The target was an endonuclease from Acidilobus, with the sequence: MGVSRFHARLQYIVASYLKEKGYSVDVERCVDGIHHADVYADNGKETVIVEVETGYVPPIFIERAEEYLWARTIVKTIKYACLASEFYIATPSYVKMAVPSILLEPTDSYDEVLNASRLVGLYFGERWAEETLKRVHECRLTGLMLVNISRRGVKVLKGRELEALTTFNV

The starting binder was a nanobody, numbered here sequentially along its chain: QVQLVESGGGLVQAGGSLRLSCAASGSNLSLYYYGWYRQAPGKQRDFLAVIFPSGSTFYADSVKGRFTISRDNAKNTAYLQMNSLKVEDTAVYYCAAIPFTPNLEQYWGQGTQVTVSS

A model of the two together, with the target as the first chain:
Amino acid sequence: MGVSRFHARLQYIVASYLKEKGYSVDVERCVDGIHHADVYADNGKETVIVEVETGYVPPIFIERAEEYLWARTIVKTIKYACLASEFYIATPSYVKMAVPSILLEPTDSYDEVLNASRLVGLYFGERWAEETLKRVHECRLTGLMLVNISRRGVKVLKGRELEALTTFNV
Amino acid sequence: QVQLVESGGGLVQAGGSLRLSCAASGSNLSLYYYGWYRQAPGKQRDFLAVIFPSGSTFYADSVKGRFTISRDNAKNTAYLQMNSLKVEDTAVYYCAAIPFTPNLEQYWGQGTQVTVSS
């Protein structure tokens, strides 16, 4: 597989968590003929996609790491959120994540969407900047899954808990 | 130092067409997005359209199908073709040059008036 041992460990902790919640779970599932979701879960009524975020930042972007991860969250959400009933980002509990507020609620502000598009374009190129402009208003991040690796536990943040993270880190 | 100058505004009857131009000077803006906005009296500034360096475009729903944004990088100029104009399109139209880099400033023109009469 094309993932690190650390990334794979996070995937399996999340997969185990979802199995305990009554889901049938696939790891590295192709969901659109092109992209593979890290974790795909289905309980017959709802589907869940979870994408693992290790917090890795390319050295060239290390001084803007928070902004890079902010933009990467948008790209992951655009890729996967509309392919399932719910979409989560899973990250080690020690990783500080800024959650783009634009992913939590639709906005009528084209300027806000344009700003997100610019940041995505800076780190991921013009194609993803364009995809952001066209699709972000229809793509929602349901929540974060905070993974405690040593206890092999998952804490889910969504709703008001998630909104608190948008103001802290932006 | 960098200037954007809009031209092509004026009075037109409903159903008519106008073509706006936005000539940039003082720097090569081929790697910038160009955007068009408008502001009617007493209203907020509305986004209309943006064009990427590649030529890809995105439009606000209110003008999709009627307005076409384009650019000519050799002339350092952006355009807005406005067709099937309505009275509610009456506004001051602004051109913007928008950088990829968030720390760089956007540039704005001073605006050109478009008036659509019934």

All structures and binding effects described below, however plausible, were computed rather than measured.

Our model estimated that Val50→Ala, in CDR2 of the binder, diminished binding. The valine had rested against Leu114 of the target, and alanine, two methyl groups smaller, probably left that hydrophobic contact underfilled. The variant could not be placed reliably on the target, so its own contacts remained unknown. The starting design was kept as the baseline.

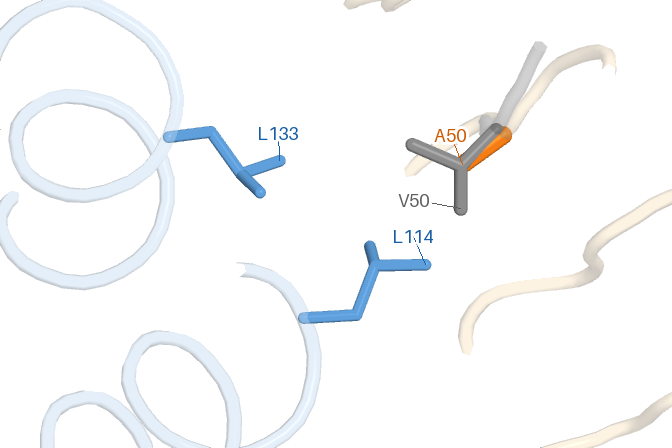
Val50→Ala is shown near target Leu114 and Leu133, with the old side chain in gray, the new one in orange and target residues in blue. In every panel, a dashed line is a polar contact in that particular model; the description keeps to bonds found in a majority of the models.

The next variant carried Phe58→Leu, also in CDR2. Relative to the baseline, its predicted affinity was greatly lowered. The phenylalanine had lain against Tyr110, Leu133 and Lys134 of the target, whereas no dependable binding geometry emerged with leucine. Since leucine is also hydrophobic, the result suggested that the size or flat shape of the ring mattered here. Phe58 was retained.

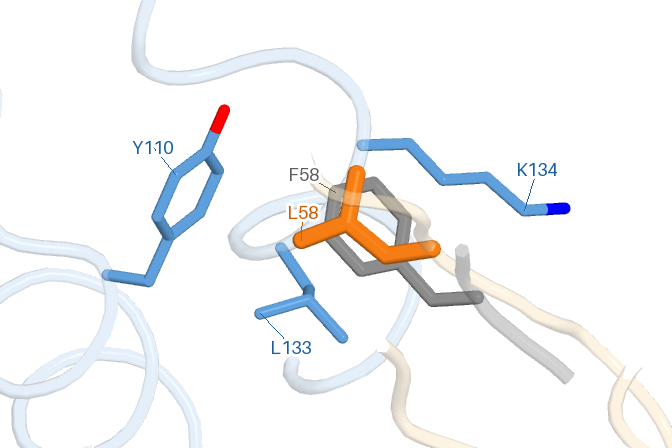
Phe58→Leu is shown with target Tyr110, Leu133 and Lys134.

Our model suggested that Ser54→Lys, in CDR2, had little effect on recognition of the target. Serine had formed both a backbone and a side-chain hydrogen bond to target Glu126. Lysine kept the former and lay against the glutamate, but formed no salt bridge despite its opposite charge. Elsewhere, binder Tyr33 came into contact with target Arg118, and binder Phe100 lost touch with Glu126. These exchanges appeared to balance, and the mutation was not adopted.

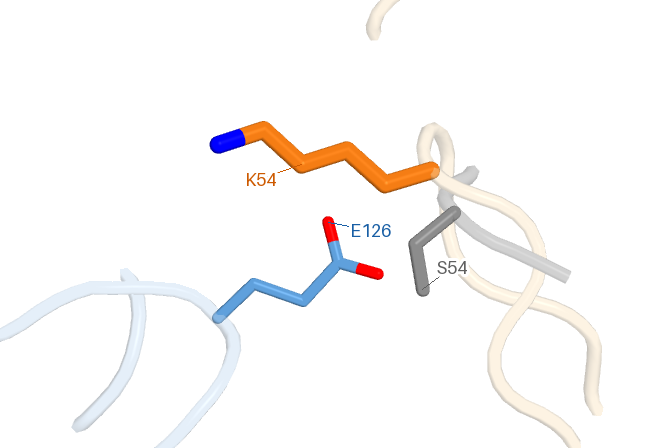
Ser54→Lys is shown beside target Glu126.

Under Phe52→Val, another CDR2 mutation, predicted binding was worse. The aromatic ring had spanned Glu126, Ala129, Glu130 and Leu133 along a target helix. A short, branched valine presumably could not cover the same surface, although the variant's position was too uncertain to confirm this. The baseline was unchanged.

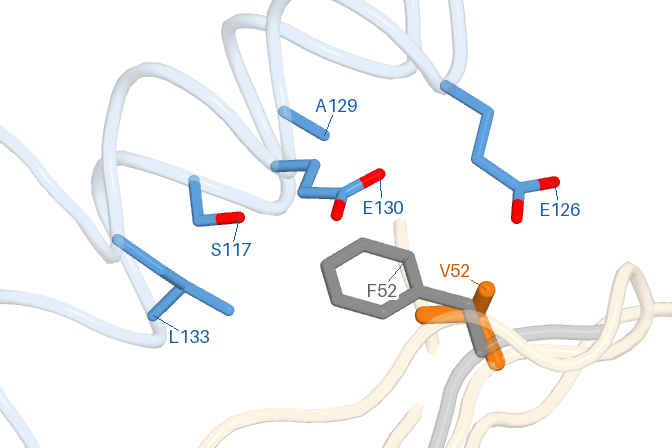
Phe52→Val is laid onto the earlier design's pose, with target Ser117, Glu126, Ala129, Glu130 and Leu133.

Our model estimated that Gln106→Tyr, in CDR3, boosted binding substantially. Glutamine had made no consistent contact, while tyrosine lightly grazed Asp111, Leu114, Asn115 and Arg118 of the target. The surrounding interface also shifted, with new backbone hydrogen bonds from binder Asp61 to target Tyr110 and from binder Thr101 to target Arg118. Binder Tyr33 replaced Phe47 and Val50 against target Leu114. The faint contacts of the new ring hardly explained so large a gain, and it may instead have helped the nanobody settle more favorably against the helix. This variant became the baseline.

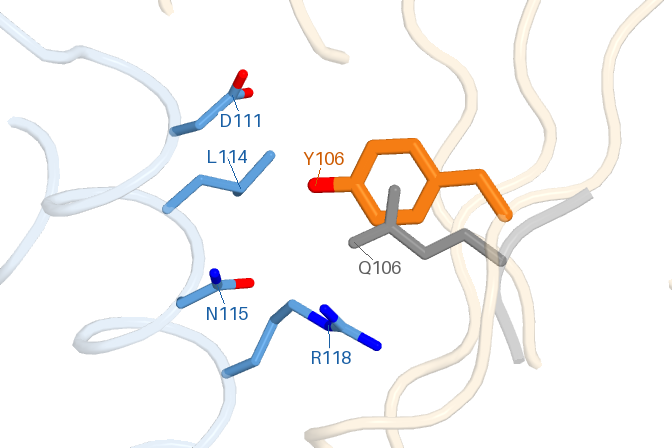
Gln106→Tyr is shown with target Asp111, Leu114, Asn115 and Arg118.

Thr101→Asp and Pro102→Ile were then introduced together in CDR3. Relative to the baseline, predicted affinity was raised. Asp101 preserved the backbone hydrogen bond to target Arg118, added a salt bridge with target Arg64 and met target Leu122, although it also approached the like charge of target Glu67. Proline had contacted Arg118, Leu119 and Leu122 of the target, whereas isoleucine lay against Leu119 and Val170. Binder Tyr33 and Asn103 gained hydrogen bonds to target Ser117 and Glu67, respectively, and binder Phe58 parted from target Lys134. Either the polar interactions or the altered hydrophobic packing could have contributed, and the effects of the two mutations could not be separated. Both were carried forward.

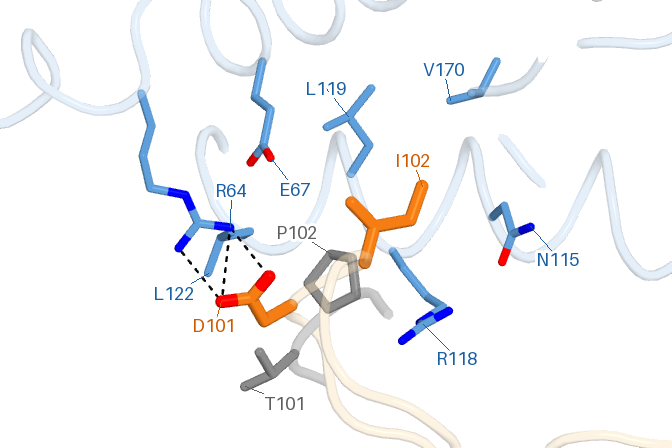
Thr101→Asp and Pro102→Ile are shown with target Arg64, Glu67, Asn115, Arg118, Leu119, Leu122 and Val170.

Our model suggested that Tyr33→Leu, in CDR1, enhanced recognition of the target. Tyrosine had pressed against target Leu114 and Arg118 and hydrogen-bonded to both the backbone and side chain of target Ser117. Leucine merely brushed Leu114, so the local contacts did not account for the improvement. Binder Phe100, however, gained contacts with target Arg118 and Gly121, which raised the possibility that a smaller residue at position 33 let CDR3 fit more closely. Leu33 joined the baseline.

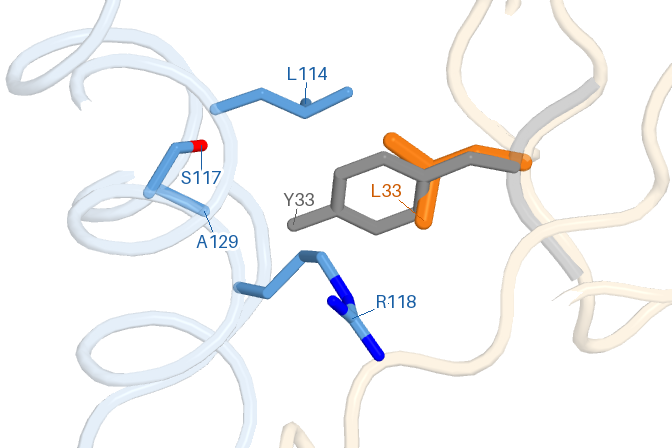
Tyr33→Leu is shown with target Leu114, Ser117, Arg118 and Ala129.

Under Leu104→Met, in CDR3, modelled binding was essentially unaffected. Both residues hydrogen-bonded to target Arg118 through the backbone, an interaction that an exchange of similar hydrophobic side chains would be expected to preserve. Leu104 stayed in place.

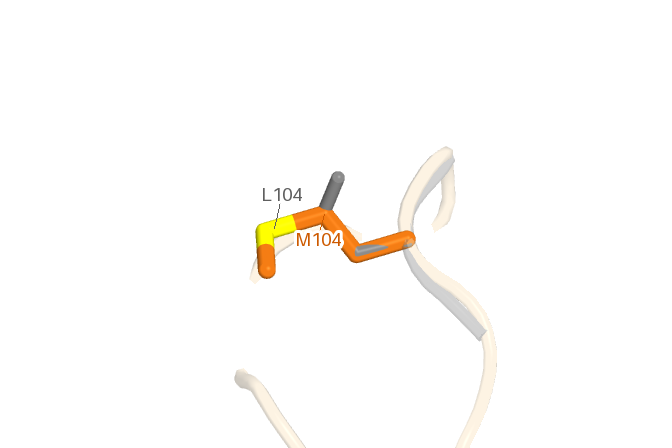
Leu104→Met is shown with no target residue close enough to be drawn.

Our model estimated that the CDR3 pair Asn103→Tyr and Tyr106→Ile did not appreciably change binding. Position 103 exchanged a hydrogen bond to target Glu67 for contact with target Arg64, while Ile106 lay against target Arg118 as the tyrosine had. Binder Ile102 gained contact with target Val170, and binder Asp101 no longer sat close to Glu67, but binder Leu104 lost its backbone hydrogen bond to Arg118. An aromatic ring at position 106 thus seemed dispensable in this setting, although opposing effects of the two mutations could have cancelled. Neither was kept.

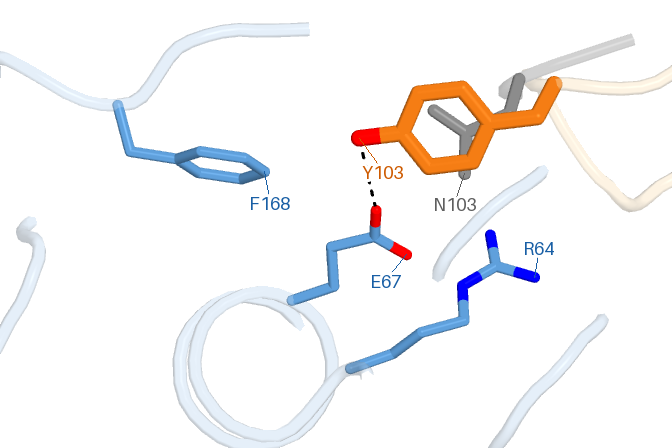
Asn103→Tyr is shown with target Arg64, Glu67 and Phe168.

Another CDR3 variant carried Asp101→Leu. Relative to the baseline, its computed affinity was lowered. Leucine maintained the backbone hydrogen bond to target Arg118 and the contact with target Leu122, but could not form the salt bridge with target Arg64. Binder Phe100 also separated from Leu122, and binder Asn103 lost its hydrogen bond to target Glu67. Together, these losses apparently outweighed the relief of charge repulsion near Glu67 and the added contacts of binder Ile102 with target Asn115 and Val170. Asp101 was retained.

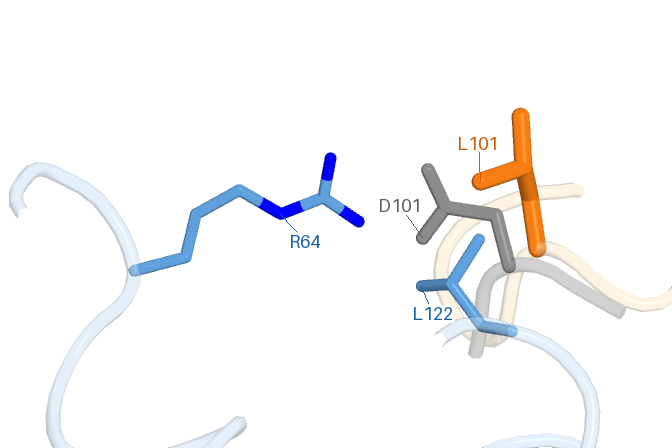
Asp101→Leu is shown with target Arg64 and Leu122.

Our model suggested that Asn103→Glu, in CDR3, left recognition of the target about the same. The hydrogen bond to target Glu67 gave way to a close approach of two negative charges. This may have been offset by the glutamate lying against target Arg64 and by a new contact between binder Ile102 and Glu67. The baseline remained as it was.

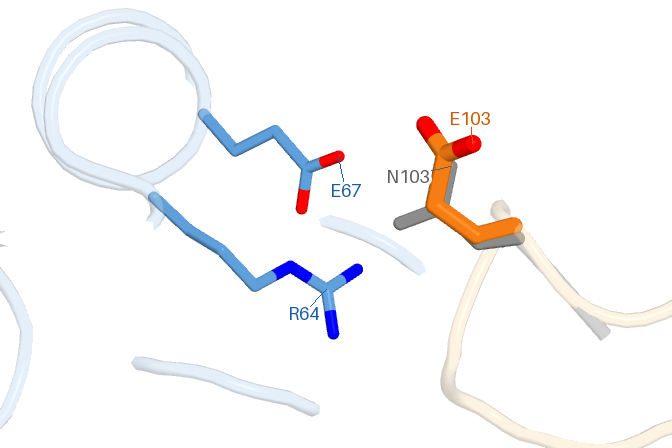
Asn103→Glu is shown with target Arg64 and Glu67.

Under Phe100→Ser combined with Tyr106→Phe, both in CDR3, predicted binding was far worse. Phe100 had covered Arg118, Gly121 and Leu122 of the target, whereas serine only skimmed Arg118 and Leu122. Phe106 kept the contact with Arg118 and added target Leu114, binder Ile102 reached target Asn115, and binder Asp101 was no longer near target Glu67. A glycine in a helix leaves a shallow hollow that a ring can occupy, so removal of Phe100 was the likelier cause, though neither mutation was tested alone. Both were discarded.

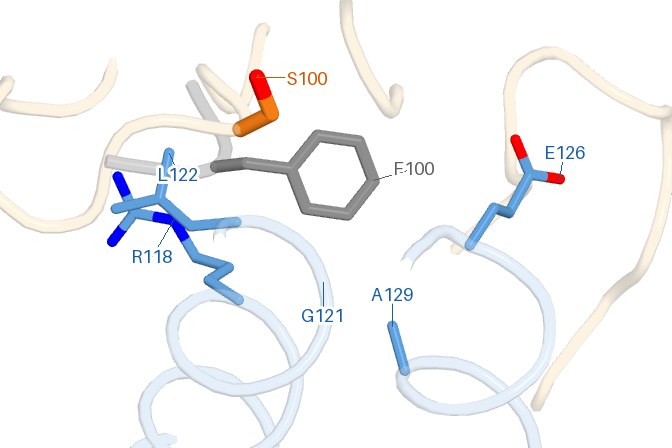
Phe100→Ser is shown with target Arg118, Gly121, Leu122, Glu126 and Ala129.

Our model estimated that Asp101→Gly, in CDR3, made little difference to binding. Glycine gave up the salt bridge with target Arg64 and the contact with target Leu122, but removed the like charge near target Glu67 and added a hydrogen bond between its backbone and that of target Arg118. Binder Ile102 moved from Arg118 to target Glu67 and Phe168. Loss of the salt bridge alone therefore could not explain the earlier leucine result. The flexibility of glycine may have allowed a compensating adjustment of the loop that the bulkier leucine did not. The baseline kept Asp101.

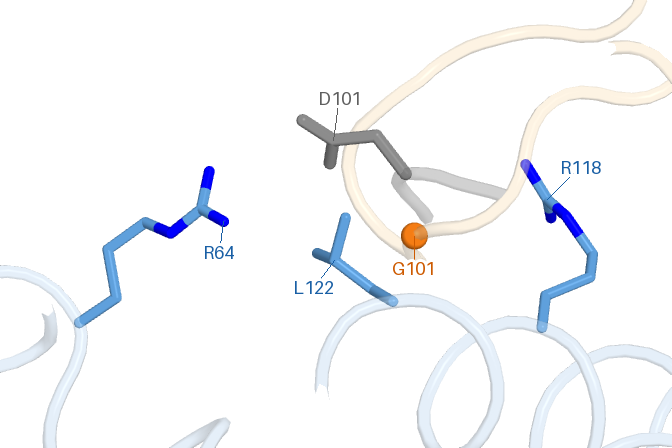
Asp101→Gly is shown with target Arg64, Arg118 and Leu122.

Ser54→Lys then recurred in CDR2, this time alongside the altered CDR1 and CDR3. Relative to the baseline, predicted affinity was neither clearly raised nor lowered. Lysine again kept the backbone hydrogen bond to target Glu126 and replaced the side-chain bond with simple packing, while binder Phe52 lost contact with target Glu130. The serine hydroxyl thus appeared inessential in both backgrounds. The mutation was not carried forward.

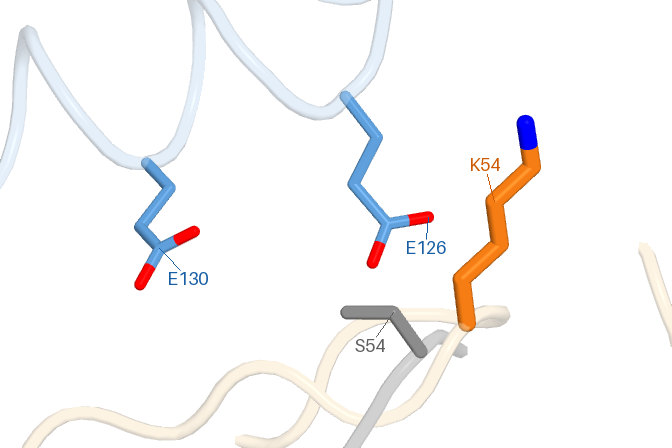
Ser54→Lys is shown with target Glu126 and Glu130.

Our model suggested that Pro99→Leu with Asn103→Asp, both in CDR3, severely hindered recognition of the target. The backbone of Pro99 had hydrogen-bonded to target Arg118, but leucine made no stable contact. Asp103 lost the hydrogen bond to target Glu67 and scarcely reached Arg118. The disturbance extended beyond the loop, as binder Tyr37, Ser54 and Ser56 lost hydrogen bonds to target Asp111, Glu126 and Glu130, respectively. New interactions of binder Ser56, Phe100 and Ile102 with target Lys134, Ser117 and Arg118, in that order, evidently did not compensate. Because proline restricts the backbone and position 103 had tolerated a negative charge before, a change in loop shape from the loss of Pro99 was a plausible but unisolated cause. Neither mutation was retained.

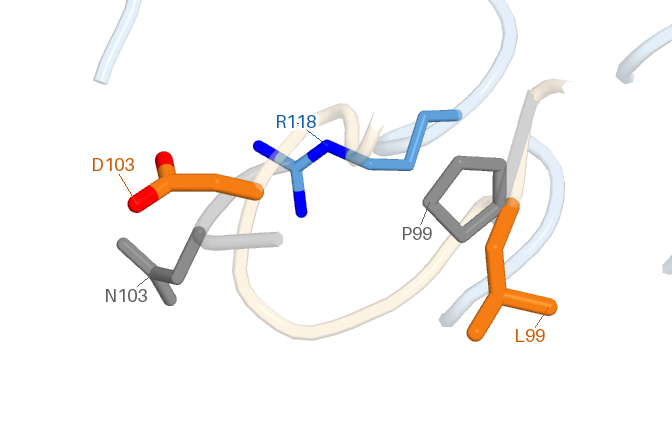
Pro99→Leu and Asn103→Asp are shown near target Arg118, with the old binder laid onto the new pose.

The best design overall combined Tyr33→Leu, Thr101→Asp, Pro102→Ile and Gln106→Tyr. It was predicted to bind far better than the starting nanobody, with a confidently modelled interface, and had the sequence: QVQLVESGGGLVQAGGSLRLSCAASGSNLSLYLYGWYRQAPGKQRDFLAVIFPSGSTFYADSVKGRFTISRDNAKNTAYLQMNSLKVEDTAVYYCAAIPFDINLEYYWGQGTQVTVSS

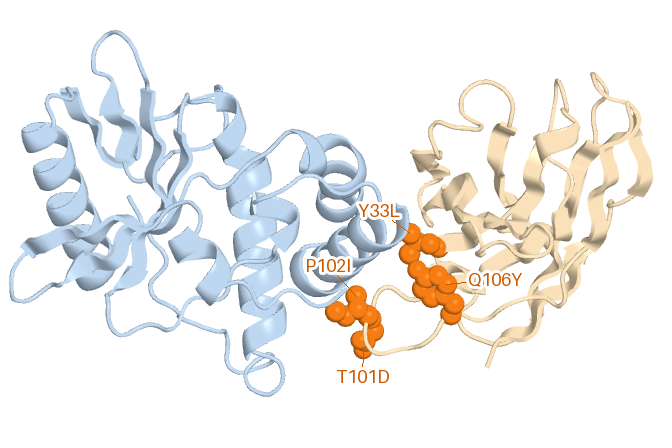
The final complex is shown with the target in pale blue, the binder in pale orange and the side chains that differ from the start as orange spheres.

Taken together, the predictions favored a binder that covered the target's helices with large hydrophobic side chains. In CDR2, this meant aromatic rings at position 52, across target Glu126 to Leu133, and at position 58, against target Tyr110 and Leu133, with valine preferred to alanine at position 50 beside target Leu114. In CDR3, they favored a loop gathered around target Arg118, with backbone hydrogen bonds from positions 99, 101 and 104 and packing from Phe100, Ile102 and a bulky residue such as tyrosine at 106. Larger was not always better, since leucine was preferred to tyrosine at binder position 33, and aspartate or glycine to leucine at 101. Binder positions 54, 103 and 104 tolerated the alternatives tried in otherwise little-disturbed interfaces, without an expected gain. The predictions argued against shrinking the hydrophobic residues of CDR2 and, on the less direct evidence of paired mutations, against giving up Pro99 or Phe100.